Biochemist: The target is a DUF1311 domain-containing protein from an unclassified Synechococcus.

Target sequence: MPGFYPQLRWLLWLVLALAPQAGPAADAERCGALLDRRNALAEQAMAAEIHLASTVRDRLCPALNRRADAANANPESAAAADLQQEPFDFGGYVECRHRAEAELARSRAVLYRNQLGFPFYTQAGADLARQSDRLVQERIRSGCPGQS

Starting minibinder sequence: MIKKRIIRFLKMLIRELYEAGEKELARFVFEALERINEMDEDDPDDIEEIKKIIREMISRASGNPFAKRMLEYLLKELEEQ

Computed backbone of the complex, before any changes:
Amino acid sequence: MPGFYPQLRWLLWLVLALAPQAGPAADAERCGALLDRRNALAEQAMAAEIHLASTVRDRLCPALNRRADAANANPESAAAADLQQEPFDFGGYVECRHRAEAELARSRAVLYRNQLGFPFYTQAGADLARQSDRLVQERIRSGCPGQS
Amino acid sequence: MIKKRIIRFLKMLIRELYEAGEKELARFVFEALERINEMDEDDPDDIEEIKKIIREMISRASGNPFAKRMLEYLLKELEEQ
């Protein structure tokens, strides 16, 4: 290629000046707002499917789930203290959670996988997850930090 | 294969945290997962950064003993590979 014209060097200079370091406070505010909206949609997508996932999990390992649920519902309770003092089978619990996800995937069609590979099995969850992913792409197109 | 195991574990933990109403911690783990997803498990510097990120999650989980223990379990498994 022949060398750059002065106008092309000016355009290259503009690209460098518009890199993430060229983002003023307004860019930071926009990136934060997009992240908040993305997180809210991701939360709503997960919430739309909580009952489905929990039903399968409760069938497969009810005793371990009851201990985990009690600890999560009141972390400062005696149940949480019991988990700190009694050996909890974390390996067995992790395996149970993985079995529950596999059972759900075998028994239902995946309607959408988000950009991190989370499967969604309901139309409501899938639609919300798609909207969340669009905001991830918008943050990337806007040059927001932590998206590239 | 360690990266895939970490990602699978963190996905499970994110669902657990949302189910428990731990929205702020779930967001933190979600954002940490995005960082880890972009890392290379064959790069020793990235492996050390992943361990650092897990320790940050453990520190953030100090108010949730069960989540903290889950993350400590993950870190122990990673270090015992």
């Amino acid at each position: 290629m022949p060398g750059f014209y002065p106008q092309l060097r000016w355009l290259l200079w503009l690209v460098l000046a518009l890199a993430p370091q060229a983002g003023p406070a307004a860019d930071a505010e926009r990136c934060g707002a997009l992240l908040d909206r993305r997180n809210a949609l991701a939360e709503q997508a997960m919430a739309a499917e909580i009952h489905l996932a929990s039903t399968v999990r409760d069938r497969l390992c009810p005793a371990l789930n009851r201990r985990a649920d009690a600890a999560n519902a009141n972390p400062e309770s005696a149940a949480a203290a019991d988990l700190q003092q009694e050996p909890f089978d974390f390996g067995g619990y992790v395996e149970c959670r993985h079995r529950a996800e596999a059972e759900l995937a075998r028994s239902r069609a995946v309607l959408y996988r988000n950009q991190l590979g989370f499967p969604f099995y309901t139309q409501a969850g899938a639609d919300l997850a798609r909207q969340s992913d669009r905001l991830v792409q918008e943050r990337i197109r806007s040059g927001c930090p932590g998206q590239s | 294969m360690i990266k895939k195991r970490i990602i699978r574990f963190l996905k499970m933990l994110i669902r657990e945290l949302y189910e428990a109403g731990e929205k702020e911690l779930a967001r933190f783990v979600f954002e940490a997962l995005e960082r880890i997803n972009e890392m290379d498990e064959d790069d020793p510097d990235d492996i050390e950064e992943i361990k650092k990120i897990i320790r940050e999650m453990i520190s953030r989980a100090s108010g949730n003993p069960f989540a903290k223990r889950m993350l400590e379990y993950l870190l122990k498994e990673l270090e015992e590979q």

Structural biologist: All structures and effects on binding here are computed by a model, not measured.

Biochemist: Round one makes the change Y18F in the binder's helix 1, where the tyrosine rests against target E43 and M46. What happens?

Structural biologist: It scores about level with the start, which stays the best design so far. F18 touches the same residues, suggesting that the hydroxyl adds little to what the ring provides.

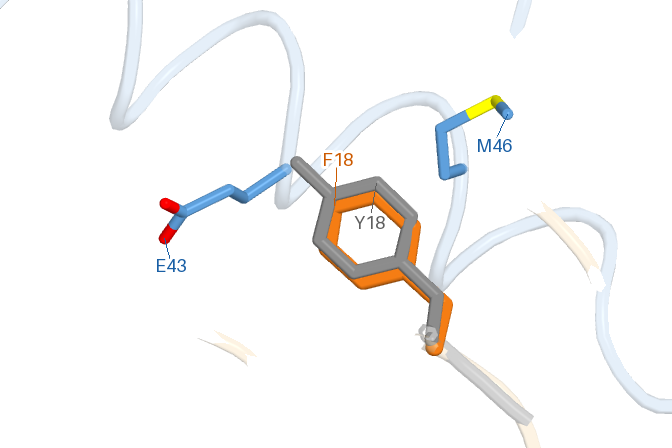
Binder Y18F beside target E43 and M46, with the old side chain gray, the new one orange and target residues blue. Only one of the repeated predictions is pictured each time, with dashes for its possible hydrogen bonds; the text follows the consensus of the predictions, so the two can differ.

Biochemist: Round two combines K11G, E31Q and M70W. Binder K11 hydrogen-bonds to the target's L116 backbone and touches F118, E31 hydrogen-bonds to target N39, and M70, in helix 4, lies against target F90 and Y93. How do these fare?

Structural biologist: Predicted stability hardly moves, so none is kept. G11 and Q31 only graze the target, while W70 retains the methionine's partners and reaches target R97. The larger ring may offset losses elsewhere.

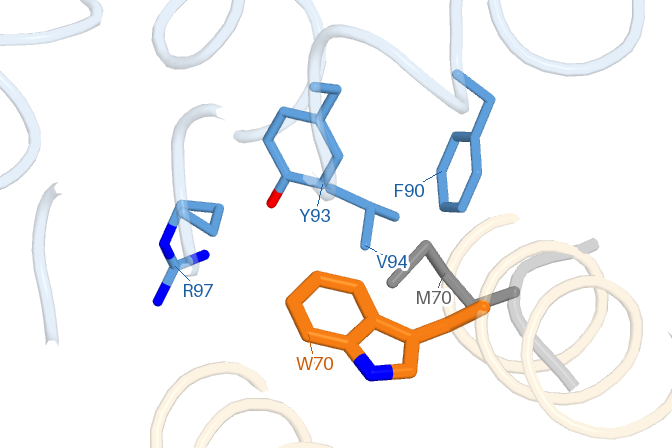
Binder M70W with target F90, Y93, V94 and R97.

Biochemist: What about R8E, F9L and K23Q in round three? The original residues touch target H98, V94 and E43, respectively.

Structural biologist: Together they are predicted to destabilize the complex greatly, and are dropped. L9 still meets target V94, but E8 and Q23 almost lose their partners. Removing positive charge near target E95 and E43 could contribute, though no single change can be blamed.

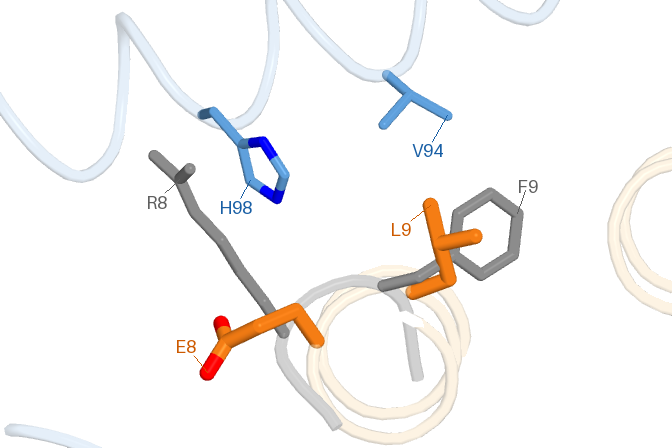
Binder F9L and R8E with target V94 and H98.

Biochemist: Round four brings M12E, I14V and E34R. Binder M12 contacts target V94 and R97, and I14 contacts target F118. In helix 2, E34 forms a salt bridge with target R38, hydrogen-bonds to Q115 and touches L116. The result?

Structural biologist: Roughly a tie, so the start stays. E12 gains a salt bridge to target R97, and V14 keeps its contact. R34 retains target Q115 and L116 but puts a positive charge beside R38. Attraction and repulsion may cancel.

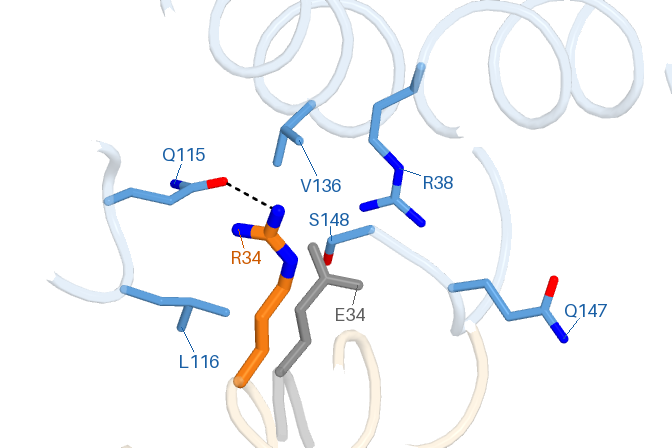
Binder E34R with target R38, Q115 and L116 among its neighbours.

Biochemist: Round five is E16S. This helix 1 glutamate hydrogen-bonds to target N72 and Y93 and pairs with R97's charge. What does serine do?

Structural biologist: It scores about the same and isn't adopted. S16 preserves the hydrogen bonds without the salt bridge, so a small polar side chain seems sufficient.

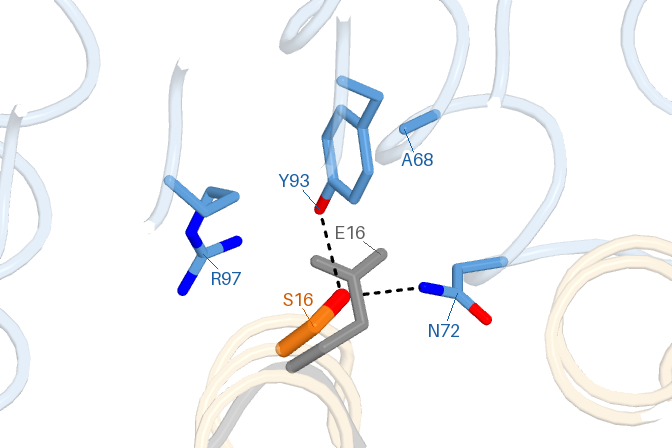
Binder E16S with target A68, N72, Y93 and R97.

Biochemist: Round six tries M12F, E34M and R69F. Binder M12 sits against target V94 and R97, and E34 against target R38, Q115 and L116. R69, in helix 4, touches target F90 and hydrogen-bonds to the L83 backbone. What is predicted?

Structural biologist: The variant scores far below the start and is discarded. The model cannot place this binder reliably, so there are no trustworthy contacts to explain the drop.

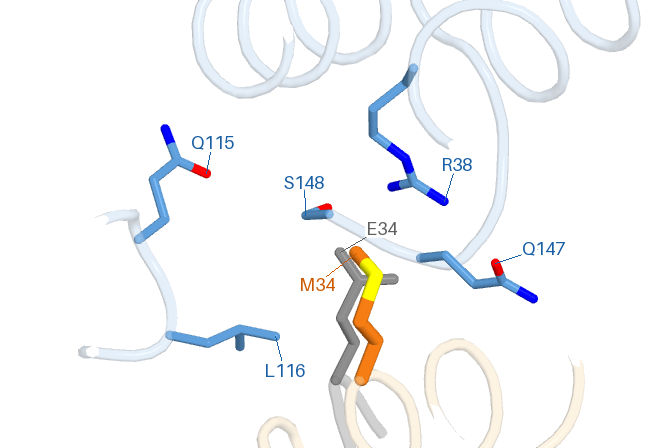
Binder E34M with target R38, Q115, L116, Q147 and S148.

Biochemist: And round seven, L13A? That helix 1 leucine has no consistent contact with the target.

Structural biologist: The prediction is essentially unchanged, and leucine stays. Alanine doesn't engage the target either, which probably explains the indifference.

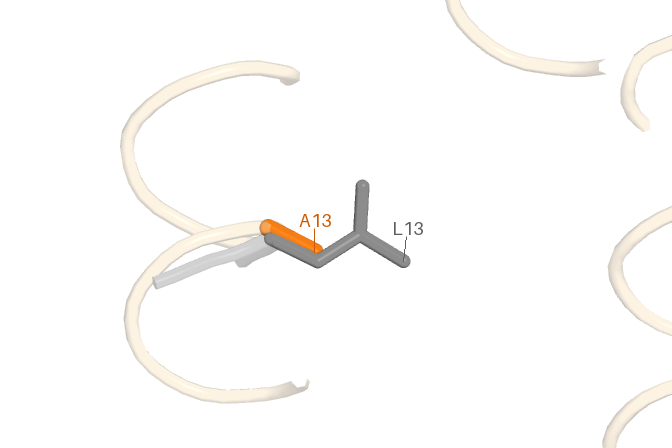
Binder L13A, with no target residue near enough to draw.

Biochemist: Round eight is R69L alone, replacing the arginine that meets target F90 and the L83 backbone. Where does it land?

Structural biologist: About even with the start, so it isn't retained. L69 loses the hydrogen bond but nestles against target L83, Q84 and F90. Nonpolar contact may compensate.

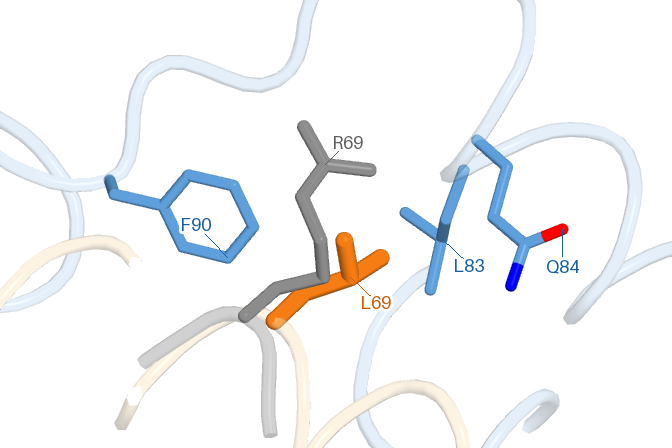
Binder R69L with target L83, Q84 and F90.

Biochemist: Round nine combines K11Y, M12Q and Y73W. Binder K11 meets target L116 and F118, M12 meets target V94 and R97, and Y73, in helix 4, covers target F90, G91 and V94. How does that compare?

Structural biologist: It scores much like the start, which remains in place. Y11 adds target M46 but gives up the backbone hydrogen bond, Q12 keeps only target R97, and W73 covers the same patch as before. These positions appear fairly accommodating, at least in combination.

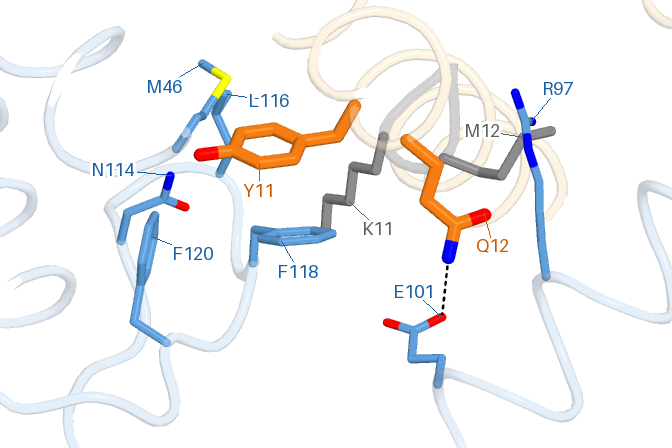
Binder K11Y and M12Q with target residues including M46, R97, L116 and F118.

Biochemist: Round ten has G63L, M70R and Y73W. Binder G63, in a loop, just brushes target P75. M70 lies on target F90 and Y93, and Y73 on target F90, G91 and V94. What follows?

Structural biologist: A large predicted destabilization, so all are rejected. L63 makes no lasting contact, R70 lies against the same rings as the methionine, and W73 keeps only target F90. Since Y73W is tolerated in round nine, I suspect the charge on that aromatic patch or the loss of a flexible glycine, but neither is isolated.

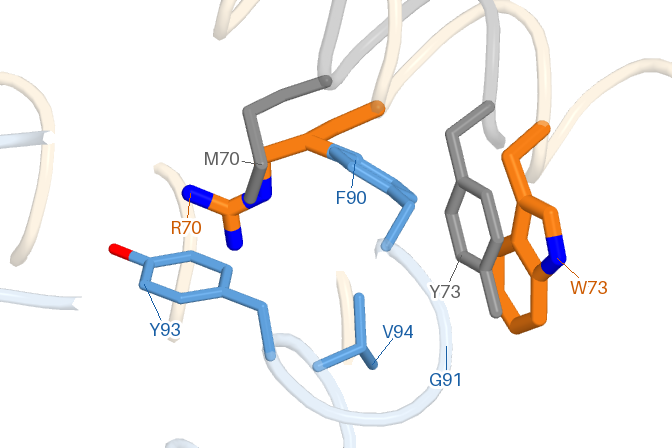
Binder M70R and Y73W with target F90, G91, Y93 and V94.

Biochemist: Round eleven is K11R, at the lysine that touches target F118 and hydrogen-bonds to the L116 backbone. What does arginine do?

Structural biologist: It is predicted to stabilize the complex, giving a new best design so far. R11 keeps those interactions and adds target G117, while binder F30 gains target A42. The broad, flat guanidinium group may fit this stretch of the target better than lysine's tip.

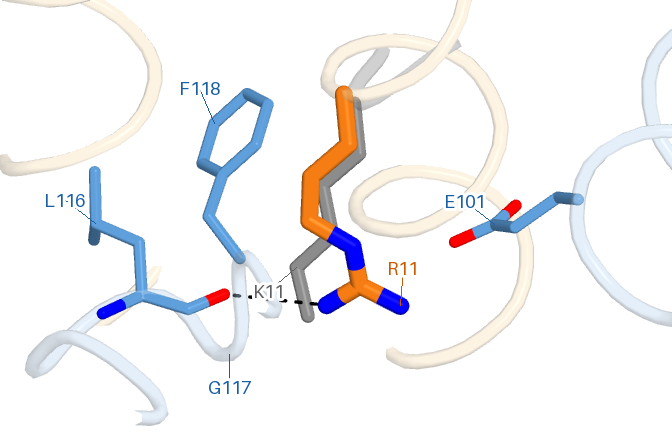
Binder K11R with target E101, L116, G117 and F118.

Biochemist: Round twelve adds F30Y to that design. This helix 2 ring sits among target R38, A42, L116 and F118. How does it score?

Structural biologist: Above the best design so far, so it is carried forward with K11R. Y30 holds the same contacts and hydrogen-bonds to target N114. The likely advantage is a polar partner gained without sacrificing the ring's fit.

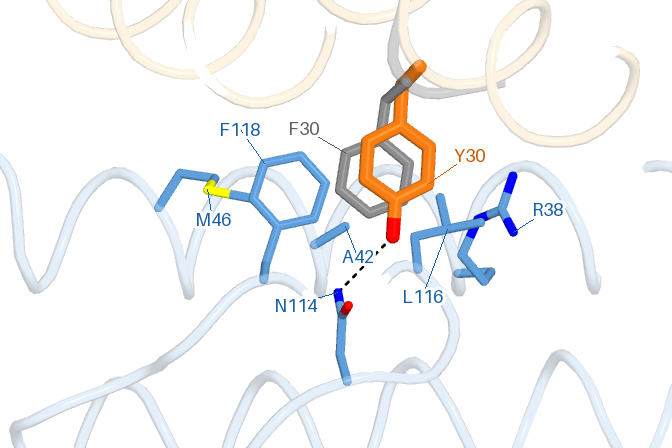
Binder F30Y with target R38, A42, M46, N114, L116 and F118.

Biochemist: Round thirteen makes R11F, R15K and A20L, all in helix 1. Binder R11 contacts target L116 through F118. R15 lies against target M46 and F118 and hydrogen-bonds to the P119 backbone, and A20 touches target N72. The outcome?

Structural biologist: It scores far below the best design so far and is set aside. F11 meets target M46 and F118 but loses its hydrogen bond. K15 trades the arginine's contacts for a salt bridge with target E101, and L20 still touches target N72. Loosening the hold on the target's backbone at both sites may be costly, although the bulkier leucine could also matter.

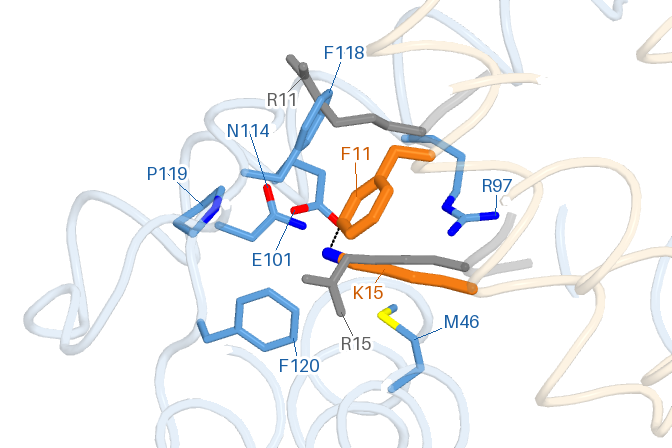
Binder R15K and R11F with target residues including M46, E101, F118 and P119.

Biochemist: Round fourteen is R11E, reversing the charge beside target L116, G117 and F118. What happens?

Structural biologist: Predicted stability is about the same, and arginine stays. E11 keeps only target F118, and binder Y30 loses its bond to target N114, while binder I14 and Y30 gain target M46. Those gains may compensate, but the result cautions against explaining the earlier improvements by positive charge or one hydrogen bond alone.

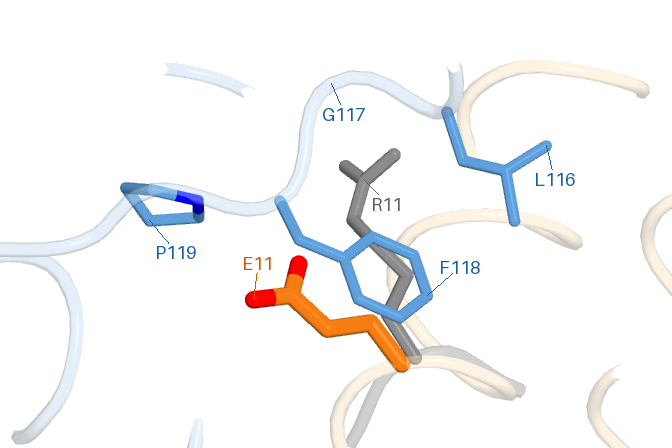
Binder R11E with target L116, G117, F118 and P119.

Biochemist: Round fifteen combines M12V, R27H and N64V. Binder M12 now touches target V94, R97 and H98. R27, in helix 2, contacts target N39 and forms a salt bridge with E43, while loop residue N64 skims target N72. How does this set do?

Structural biologist: It is predicted to stabilize the complex, and all three changes are kept. V12 retains the methionine's partners, H27 keeps target N39 without the salt bridge, and V64 has no persistent contact. Binder R8 gains a salt bridge to target E95 and a backbone hydrogen bond to H98, and binder E16 pairs with target R57, though some other contacts disappear. Perhaps the compact valine lets helix 1 settle differently, but the credit belongs to the set.

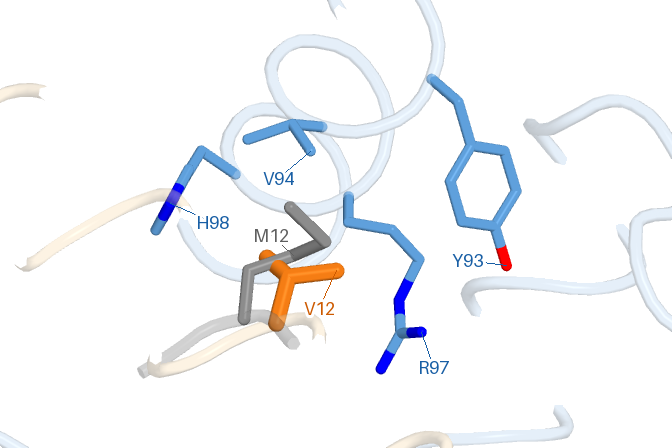
Binder M12V with target Y93, V94, R97 and H98.

Biochemist: Round sixteen is D45E, in helix 3, where the aspartate has no regular target partner. Any effect?

Structural biologist: It scores level with the best design so far and isn't kept. E45 also lacks a steady partner, and conserving the charge probably disturbs little.

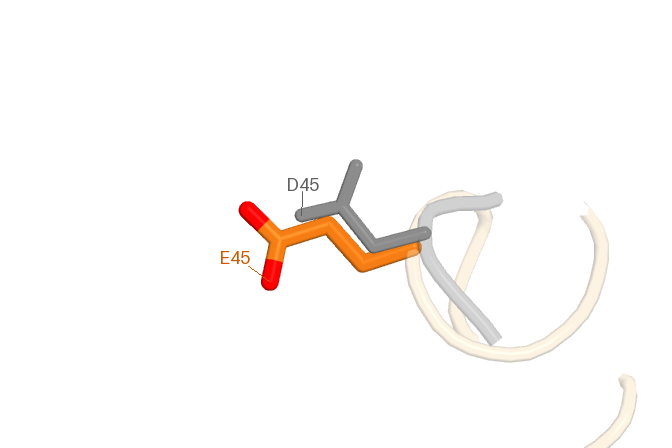
Binder D45E, with no target residue within drawing range.

Biochemist: Which design comes out best overall?

Structural biologist: The one from round fifteen, carrying K11R, M12V, R27H, F30Y and N64V. It scores far above the start, and its interface is predicted with confidence.

Final sequence: MIKKRIIRFLRVLIRELYEAGEKELAHFVYEALERINEMDEDDPDDIEEIKKIIREMISRASGVPFAKRMLEYLLKELEEQ

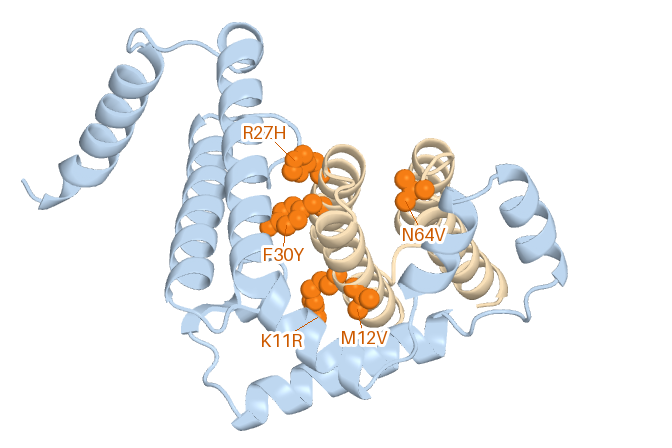
The whole final complex, with the target pale blue, the binder pale orange and side chains that differ from the start as orange spheres.

Biochemist: So what does this target want from a binder?

Structural biologist: The predictions favor an interface spread over helices 1, 2 and 4. On helix 1, they favor arginines at 11 and 15 reaching the target's backbone around F118, although glutamate is tolerated at 11. Binder R8 pairs with target E95, nonpolar F9 and V12 cover target V94, and a polar residue at 16 bonds to target Y93. An aromatic ring at 18, with or without its hydroxyl, suits target M46.

On helix 2, they favor tyrosine over phenylalanine at 30, near target N114 and L116, with binder E34 facing target R38. On helix 4, large uncharged side chains at 70 and 73 suit the patch around target F90, while 69 accepts arginine or leucine.

The combinations to avoid are R8E with F9L and K23Q; M12F with E34M and R69F; G63L with M70R and Y73W; and R11F with R15K and A20L. They suggest caution about stripping charged contacts or putting charge on the aromatic patch, but each predicted loss belongs to a whole set of changes.